# Substitutions in a minibinder against a DinB-like domain-containing protein

Target sequence: MNQRPSEEEYAGSSGEYIRLVPDGNIIDILLAQEKQMIELLASLTESQAAYRYAEGKWTLKEVVGHITDAERVMTYRLLRFARGDQTPLTGFDQELFIPPFGSWTTAQLAEDYRAVRQSTITLLRGLPAEAWTRKGTANNLSITARALAYGIAGHEIHHMGVIRNRYLS

Starting binder: MTRRKRRIEELAEKFIEELPEEIKRRGTMTNREMNRLFREFRKENPDEFGDLFNVYIQKGLKELAKR

Folding the sequences together gives this model.
């Protein structure tokens, strides 16, 4: 599916992420991101991975863990809405998810990220065409399966920009 | 409540407070309206946002709708 979601298919912070996604096949974009993330994690020293650019900010490891966990949540929403399940879904408190990543290695992060991205890819490849525009409600905000796929990609683009500009520069 | 969680709550309260009066009276807004207003808000508030921000926004909109 090469068509971008319209503004009616998402709301709030999702739009900021979606606008960052380049034109192209969304599955190919997600696969290219996987390659880039794995290369990044393989290149990090432990000092870089544990770095916080300011007090109160996440470590680089915690940012990567957040990217993976946010994908889990967004893919779960995507699954339900793409399958026609319109049960309203709640939001999540991302701060609760962060503490465990402090003890993870970059190898564990890479393994986890790859597994989650693979699961997203197989789900997307199996979607019938009409499923991509199915809409549901998350956090009382309306969103389509397509917008969630773009949101996953854009959310990662956003955080990779933060990593490059604040953690690795 | 953590410092990050409180900061996100404060940002959501600010966003609600800065909404146009028509939207505050109505207590709801369309996806298009939300996208435009959030885009403007981010220009002056370049913080990290997340799903929790949306949770607090929806809570605030429900409170406005009661009035």
């Amino acid at each position: 599916m090469n068509q971008r979601p319209s503004e009616e298919e998402y709301a709030g912070s999702s739009g900021e992420y979606i606008r960052l996604v380049p034109d192209g096949n969304i599955i190919d974009i997600l696969l290219a991101q996987e390659k880039q993330m794995i290369e990044l994690l393989a290149s990090l020293t432990e000092s870089q991975a544990a770095y916080r650019y300011a007090e109160g900010k996440w470590t680089l490891k915690e940012v990567v863990g957040h990217i993976t966990d946010a994908e889990r949540v967004m893919t779960y929403r995507l699954l339900r809405f793409a399958r026609g399940d319109q049960t309203p879904l709640t939001g999540f408190d991302q701060e609760l998810f962060i503490p465990p990543f402090g003890s993870w290695t970059t190898a564990q992060l890479a393994e986890d990220y790859r597994a989650v991205r693979q699961s997203t890819i197989t789900l997307l490849r199996g979607l019938p065409a009409e499923a991509w525009t199915r809409k549901g409600t998350a956090n009382n905000l309306s969103i389509t399966a397509r917008a969630l796929a773009y949101g996953i990609a854009g959310h990662e683009i956003h955080h990779m920009g933060v990593i490059r500009n604040r953690y690795l520069s | 409540m953590t410092r990050r969680k409180r900061r996100i709550e404060e940002l959501a309260e600010k966003f609600i407070e800065e909404l146009p009066e028509e939207i505050k009276r109505r207590g709801t807004m369309t996806n298009r309206e939300m996208n435009r207003l959030f885009r403007e808000f981010r220009k002056e508030n370049p913080d990290e946002f997340g799903d929790l921000f949306n949770v607090y926004i929806q809570k605030g909109l429900k409170e406005l709708a009661k009035r």

All structures and outcomes described here are computed predictions, not measurements.

## Design 1: G50→T

The starting binder, which had no reliable pose on the target, was altered by G50→T in a loop. Its predicted grip stayed about as it was. T50 rested against target Q94, but the substitution was not kept.

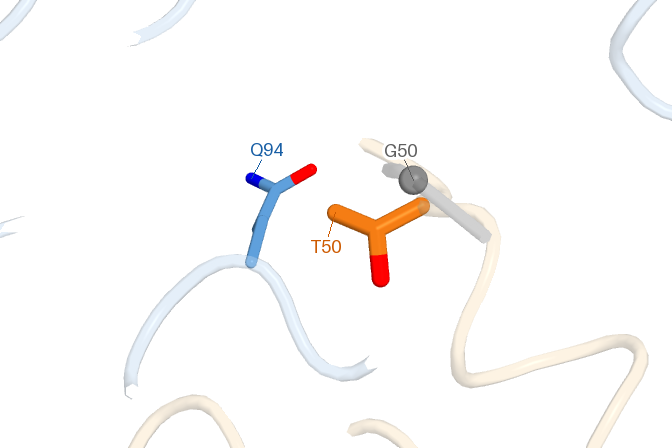
G50→T beside target Q94, with the old side chain gray, the new one orange and target residues blue. Here and below, any dashes link polar atoms that lie close in one sampled model; only those that persist from model to model count as bonds in the text.

## Design 2: F49→Y

The neighboring loop residue, F49, likewise had no dependable contacts. Judged against the starting binder, F49→Y conferred greatly improved predicted binding and was carried forward. Y49 only grazed target W58 and Q94. Its hydroxyl may have suited a partly exposed position, but such light contacts did not explain the gain.

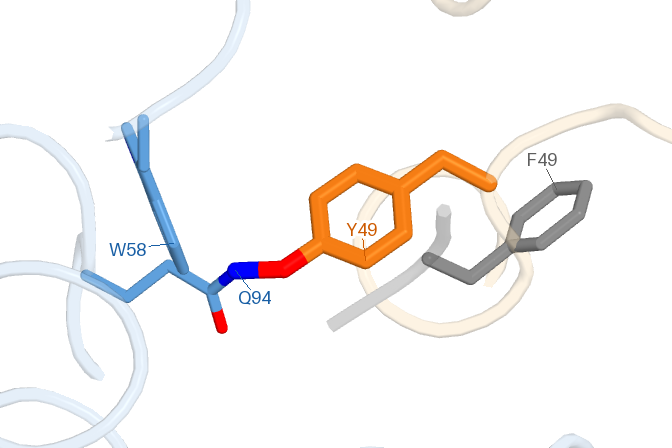
F49→Y with target W58 and Q94.

## Design 3: G50→K

G50 now brushed target S13. When G50→K was introduced, the modelled complex was weaker. K50 found no lasting partner, the binder shifted, and its K5 lost a salt bridge to target D93. The loop may have needed glycine's small size or flexibility.

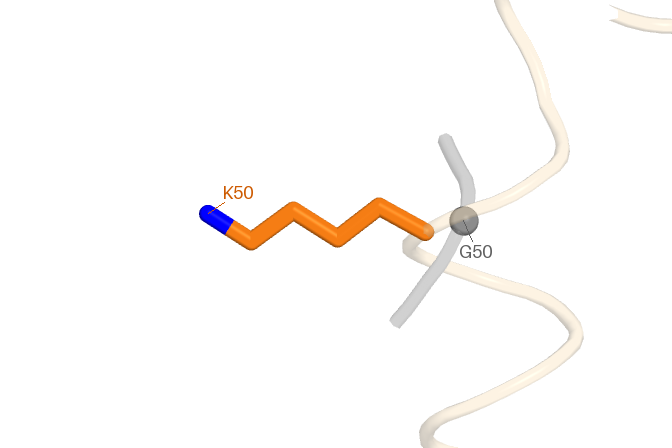
G50→K, with the old binder laid onto the new pose and no target residue close enough to draw.

## Design 4: V55→L and Q58→T

In helix 4, V55 skimmed target N139, while Q58 lay against target N139, N140 and L141. The predicted effect of V55→L with Q58→T was much weaker binding. L55 made no stable contact, T58 hardly reached target N140, and the binder moved. Threonine, short and a poor helix former, may have been responsible, but neither substitution was tested alone.

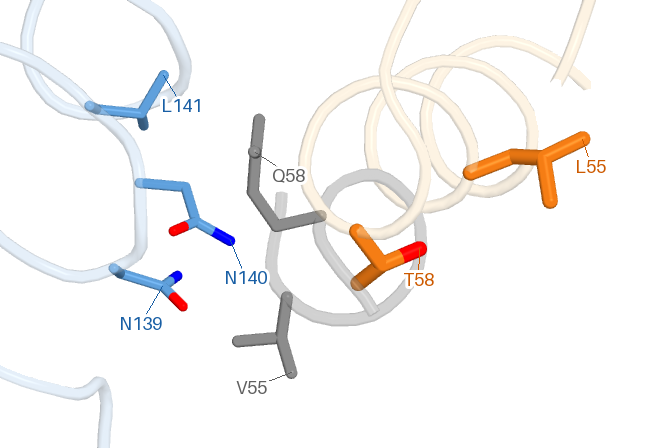
V55→L and Q58→T with target N139, N140 and L141.

## Design 5: F38→W and Y49→Q

F38 in helix 3 rested on target G12, S13 and E16, and Y49 grazed target W58 and Q94. The F38→W, Y49→Q variant was predicted to be less able to bind. W38 kept that packing and hydrogen-bonded to target E16, while Q49 hydrogen-bonded to target H158. These bonds may not have offset losses elsewhere, including binder D51's bond to target Y17.

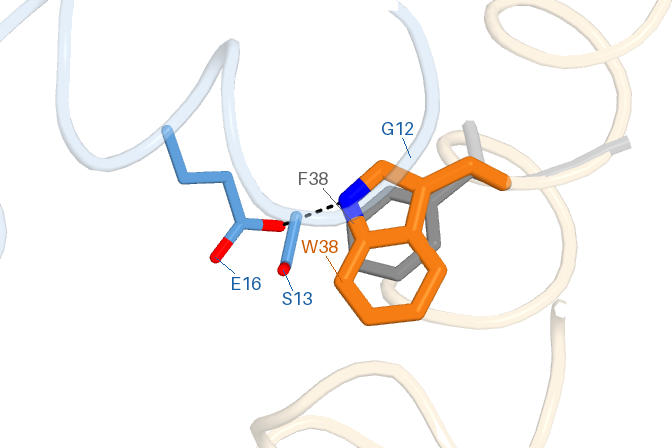
F38→W with target G12, S13 and E16.

## Design 6: Q58→F

Q58 lay across target N139, N140 and L141. The Q58→F variant's computed affinity was higher than that of the best design so far, and it was kept alongside Y49. F58 covered target N140 and L141, and binder P46 gained contact with target H158. The flat, nonpolar ring probably suited the target leucine better than an amide had.

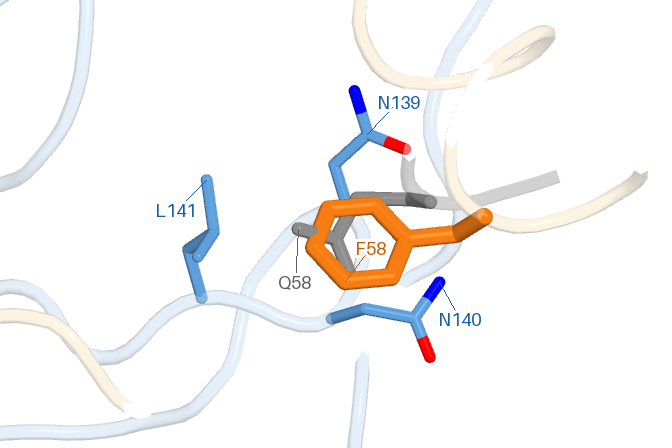
Q58→F with target N139, N140 and L141.

## Design 7: G50→T

The binder, now carrying Y49 and F58, was altered by G50→T, where the glycine brushed target S13. Its predicted grip loosened greatly. T50 still brushed that serine, but the pose changed and binder M34, R42 and P46 lost packing. A branched side chain may have distorted the loop, a cost hidden in design 1, which had no settled pose to lose.

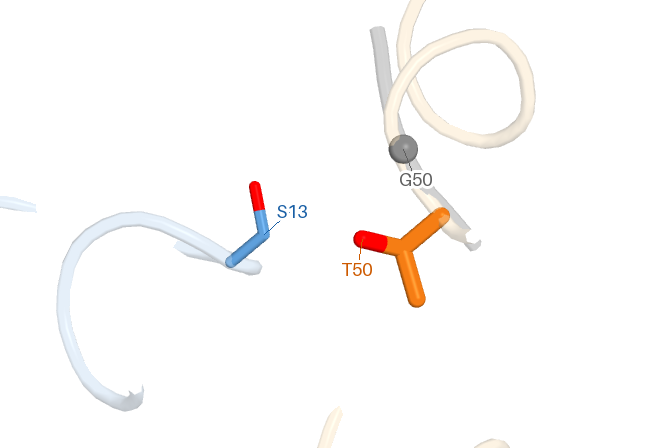
G50→T near target S13, with the old binder laid onto the new pose.

## Design 8: F58→L

F58 covered target N140 and L141. Judged against the best design so far, F58→L conferred greatly diminished predicted binding. No reliable pose remained. Hydrophobicity alone was apparently insufficient, perhaps because leucine lacked the ring's broad face.

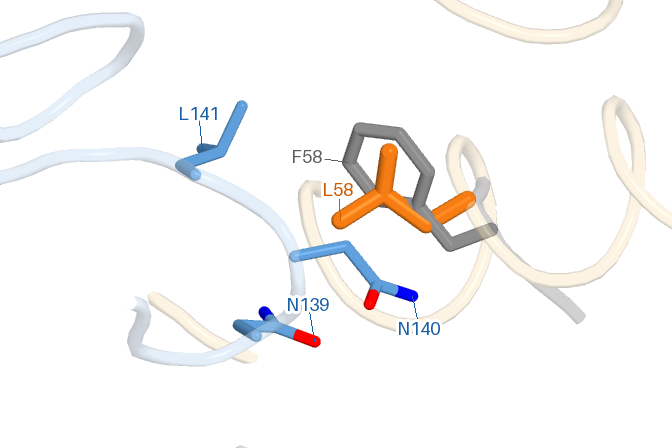
F58→L with target N139, N140 and L141.

## Design 9: R4→Y and N31→Y

R4 in helix 1 formed a salt bridge with target E95, though near the like-charged target K57. N31 in helix 3 hydrogen-bonded to the target backbone at E8, Y10 and S142. When R4→Y and N31→Y were introduced, the modelled complex was far weaker. Y4 contacted target Q94 and E95 without a salt bridge, Y31 kept only the bond to target S142, and the binder shifted. Bulky rings probably could not replace those polar interactions, though their separate effects were unknown.

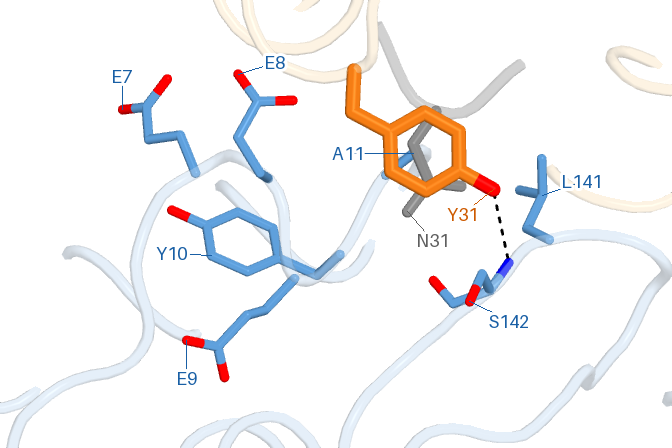
N31→Y with target E7 through A11, L141 and S142.

## Design 10: R3→E

R3 in helix 1 just reached target E55. The likely effect of R3→E was that binding became neither stronger nor weaker, and it was not kept. E3 had no persistent contact, suggesting that charge mattered little at this peripheral position.

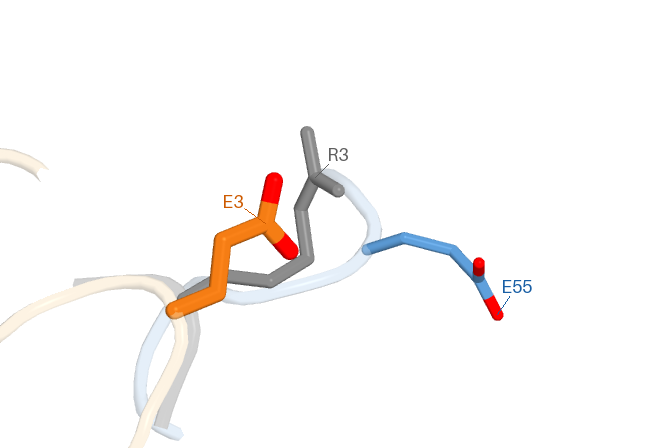
R3→E with target E55.

## Design 11: P46→R

Loop residue P46 sat against target Y17 and H158. The P46→R variant was expected to be less able to bind. R46 held no contact, and the hydrogen bond to target H158 passed from binder D47 to E48. Proline's rigid ring may have both supplied packing and shaped the loop.

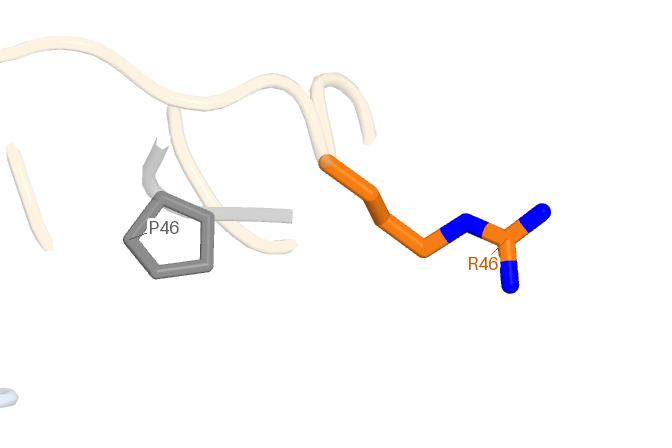
P46→R, with the old binder laid onto the new pose and no target residue close enough to draw.

## Design 12: K62→R

K62 in helix 4 had no regular partner on the target. The K62→R variant's computed affinity was about the same as that of the best design so far, and it was set aside. R62 kept the charge and only grazed target N140, probably too lightly to matter.

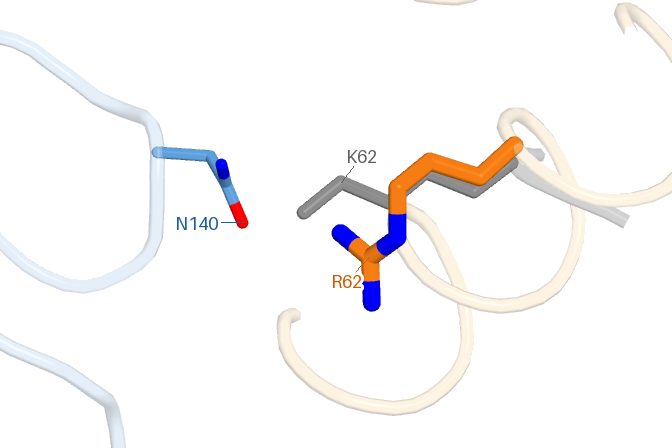
K62→R with target N140.

## Design 13: N54→D and F58→Y

The binder was altered in helix 4 by N54→D and F58→Y. N54 had skimmed target N139 and L141, and F58 had covered target N140 and L141. The predicted grip loosened sharply. D54 hydrogen-bonded to target S13 and Y58 retained the ring's contacts, but binder M34, F38 and P46 lost packing. Either a partly buried carboxylate or the added hydroxyl could have been costly.

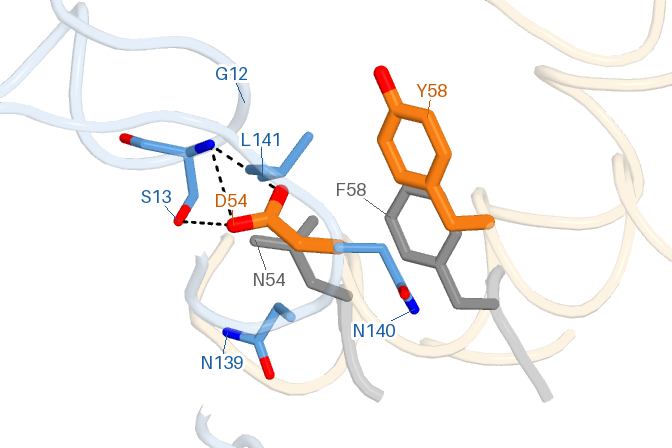
N54→D and F58→Y with target G12, S13, N139, N140 and L141.

## Design 14: F58→R

F58 rested on target N140 and L141. Judged against the best design so far, F58→R conferred much poorer predicted binding. The binder no longer had a dependable pose. A flexible, charged side chain presumably could not cover the target leucine as phenylalanine had.

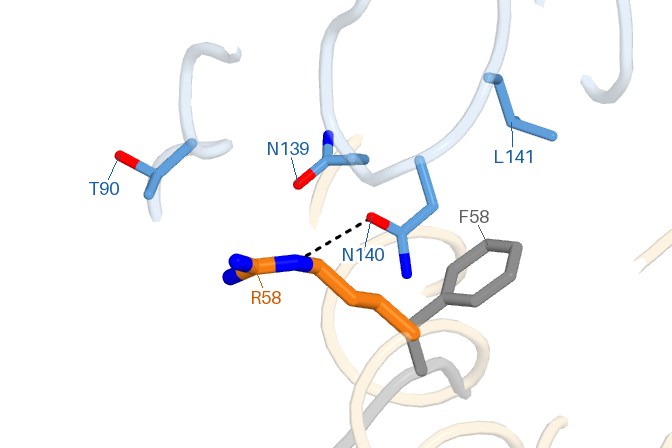
F58→R with target T90, N139, N140 and L141.

## Design 15: N35→Q and P46→E

N35 in helix 3 hydrogen-bonded to the target backbone at E7, Y10 and G12, while P46 sat against target Y17 and H158. When N35→Q and P46→E were introduced, the modelled complex was much weaker. Q35 lost the bond to target G12, and E46 made no lasting contact. Removing proline probably hurt, as in design 11, and the longer amide may have added to the loss.

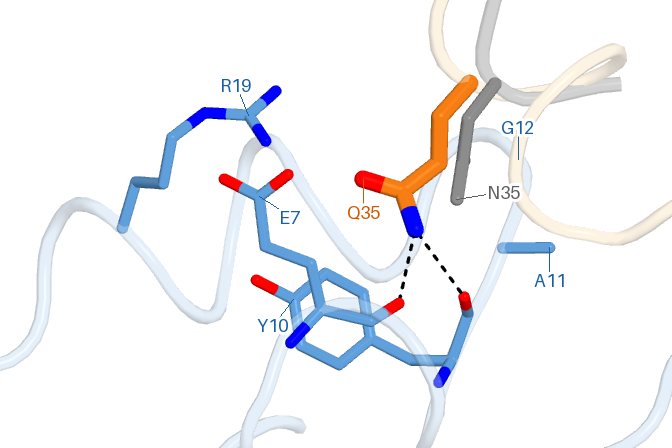
N35→Q with target E7, Y10, A11, G12 and R19.

## Design 16: N54→R and V55→M

N54 lightly touched target N139 and L141, and V55 rested on target G91. The predicted effect of N54→R with V55→M was stronger binding, and both were carried forward. R54 hydrogen-bonded to the target backbone at A11 and A138 and lay along target N139 and L141. M55 reached target F92 as well as G91. Longer side chains probably bridged gaps, although neither could be credited alone.

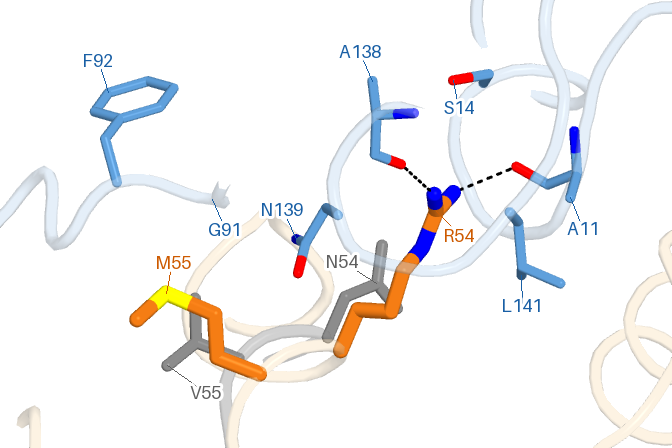
N54→R and V55→M with target A11, S14, G91, F92, A138, N139 and L141.

## Design 17: R3→K

R3 now had no consistent target contact. The R3→K variant was predicted to be far less able to bind. K3 also had no partner, while binder R4 lost packing against target W58 and E95. The contacts did not explain so large a drop, especially as glutamate had been tolerated here earlier.

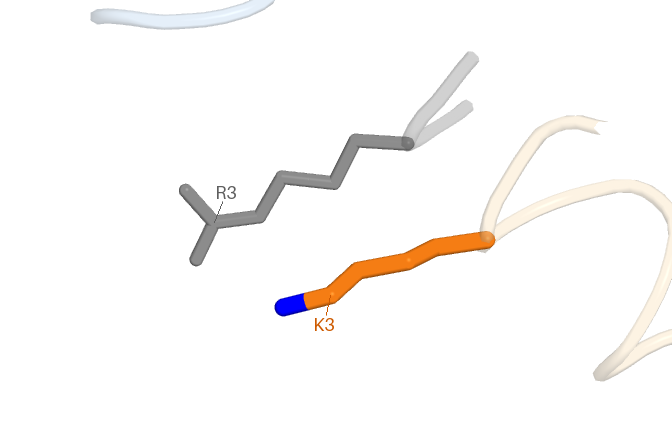
R3→K, with no target residue close enough to draw.

## The best design and what the target favored

Design 16 was best overall, combining F49→Y, Q58→F, N54→R and V55→M. It had a confidently modelled interface and far better predicted binding than the start.

Final binder: MTRRKRRIEELAEKFIEELPEEIKRRGTMTNREMNRLFREFRKENPDEYGDLFRMYIFKGLKELAKR

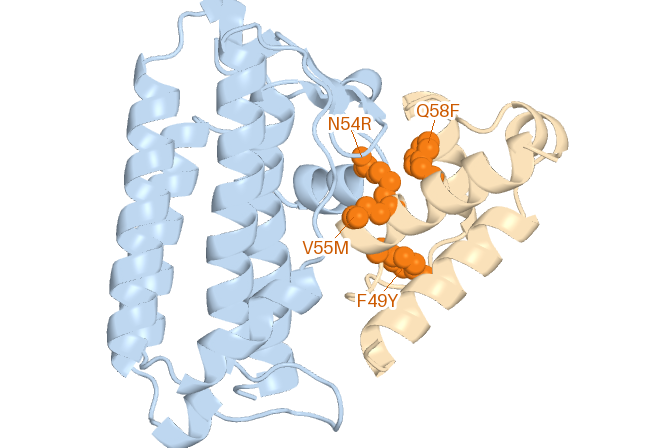
The final complex, with the target pale blue, the binder pale orange and side chains differing from the start as orange spheres.

The predictions favored phenylalanine at binder position 58, over target N140 and L141, and the long pair R54 and M55, reaching the target backbone and target F92. In the preceding loop they favored proline at 46, tyrosine at 49 and glycine at 50. Binder N31 and N35 offered short amides to the target backbone around E7 to G12, flanked by nonpolar packing from binder M34 and F38.

The final model also paired complementary charges, mostly untested individually. Binder R4, K5, R32, R39 and R42 met target E95, D93, E8, E7 and E16, respectively, and binder D51 met target R77.

The predictions argued against leucine or arginine at binder position 58, lysine or threonine at 50, charged replacements for P46 and, for unclear reasons, lysine at 3. Enlarging N31 or N35 also fared poorly, though only in paired substitutions. New hydrogen bonds were no guarantee of better predicted binding when existing contacts were lost.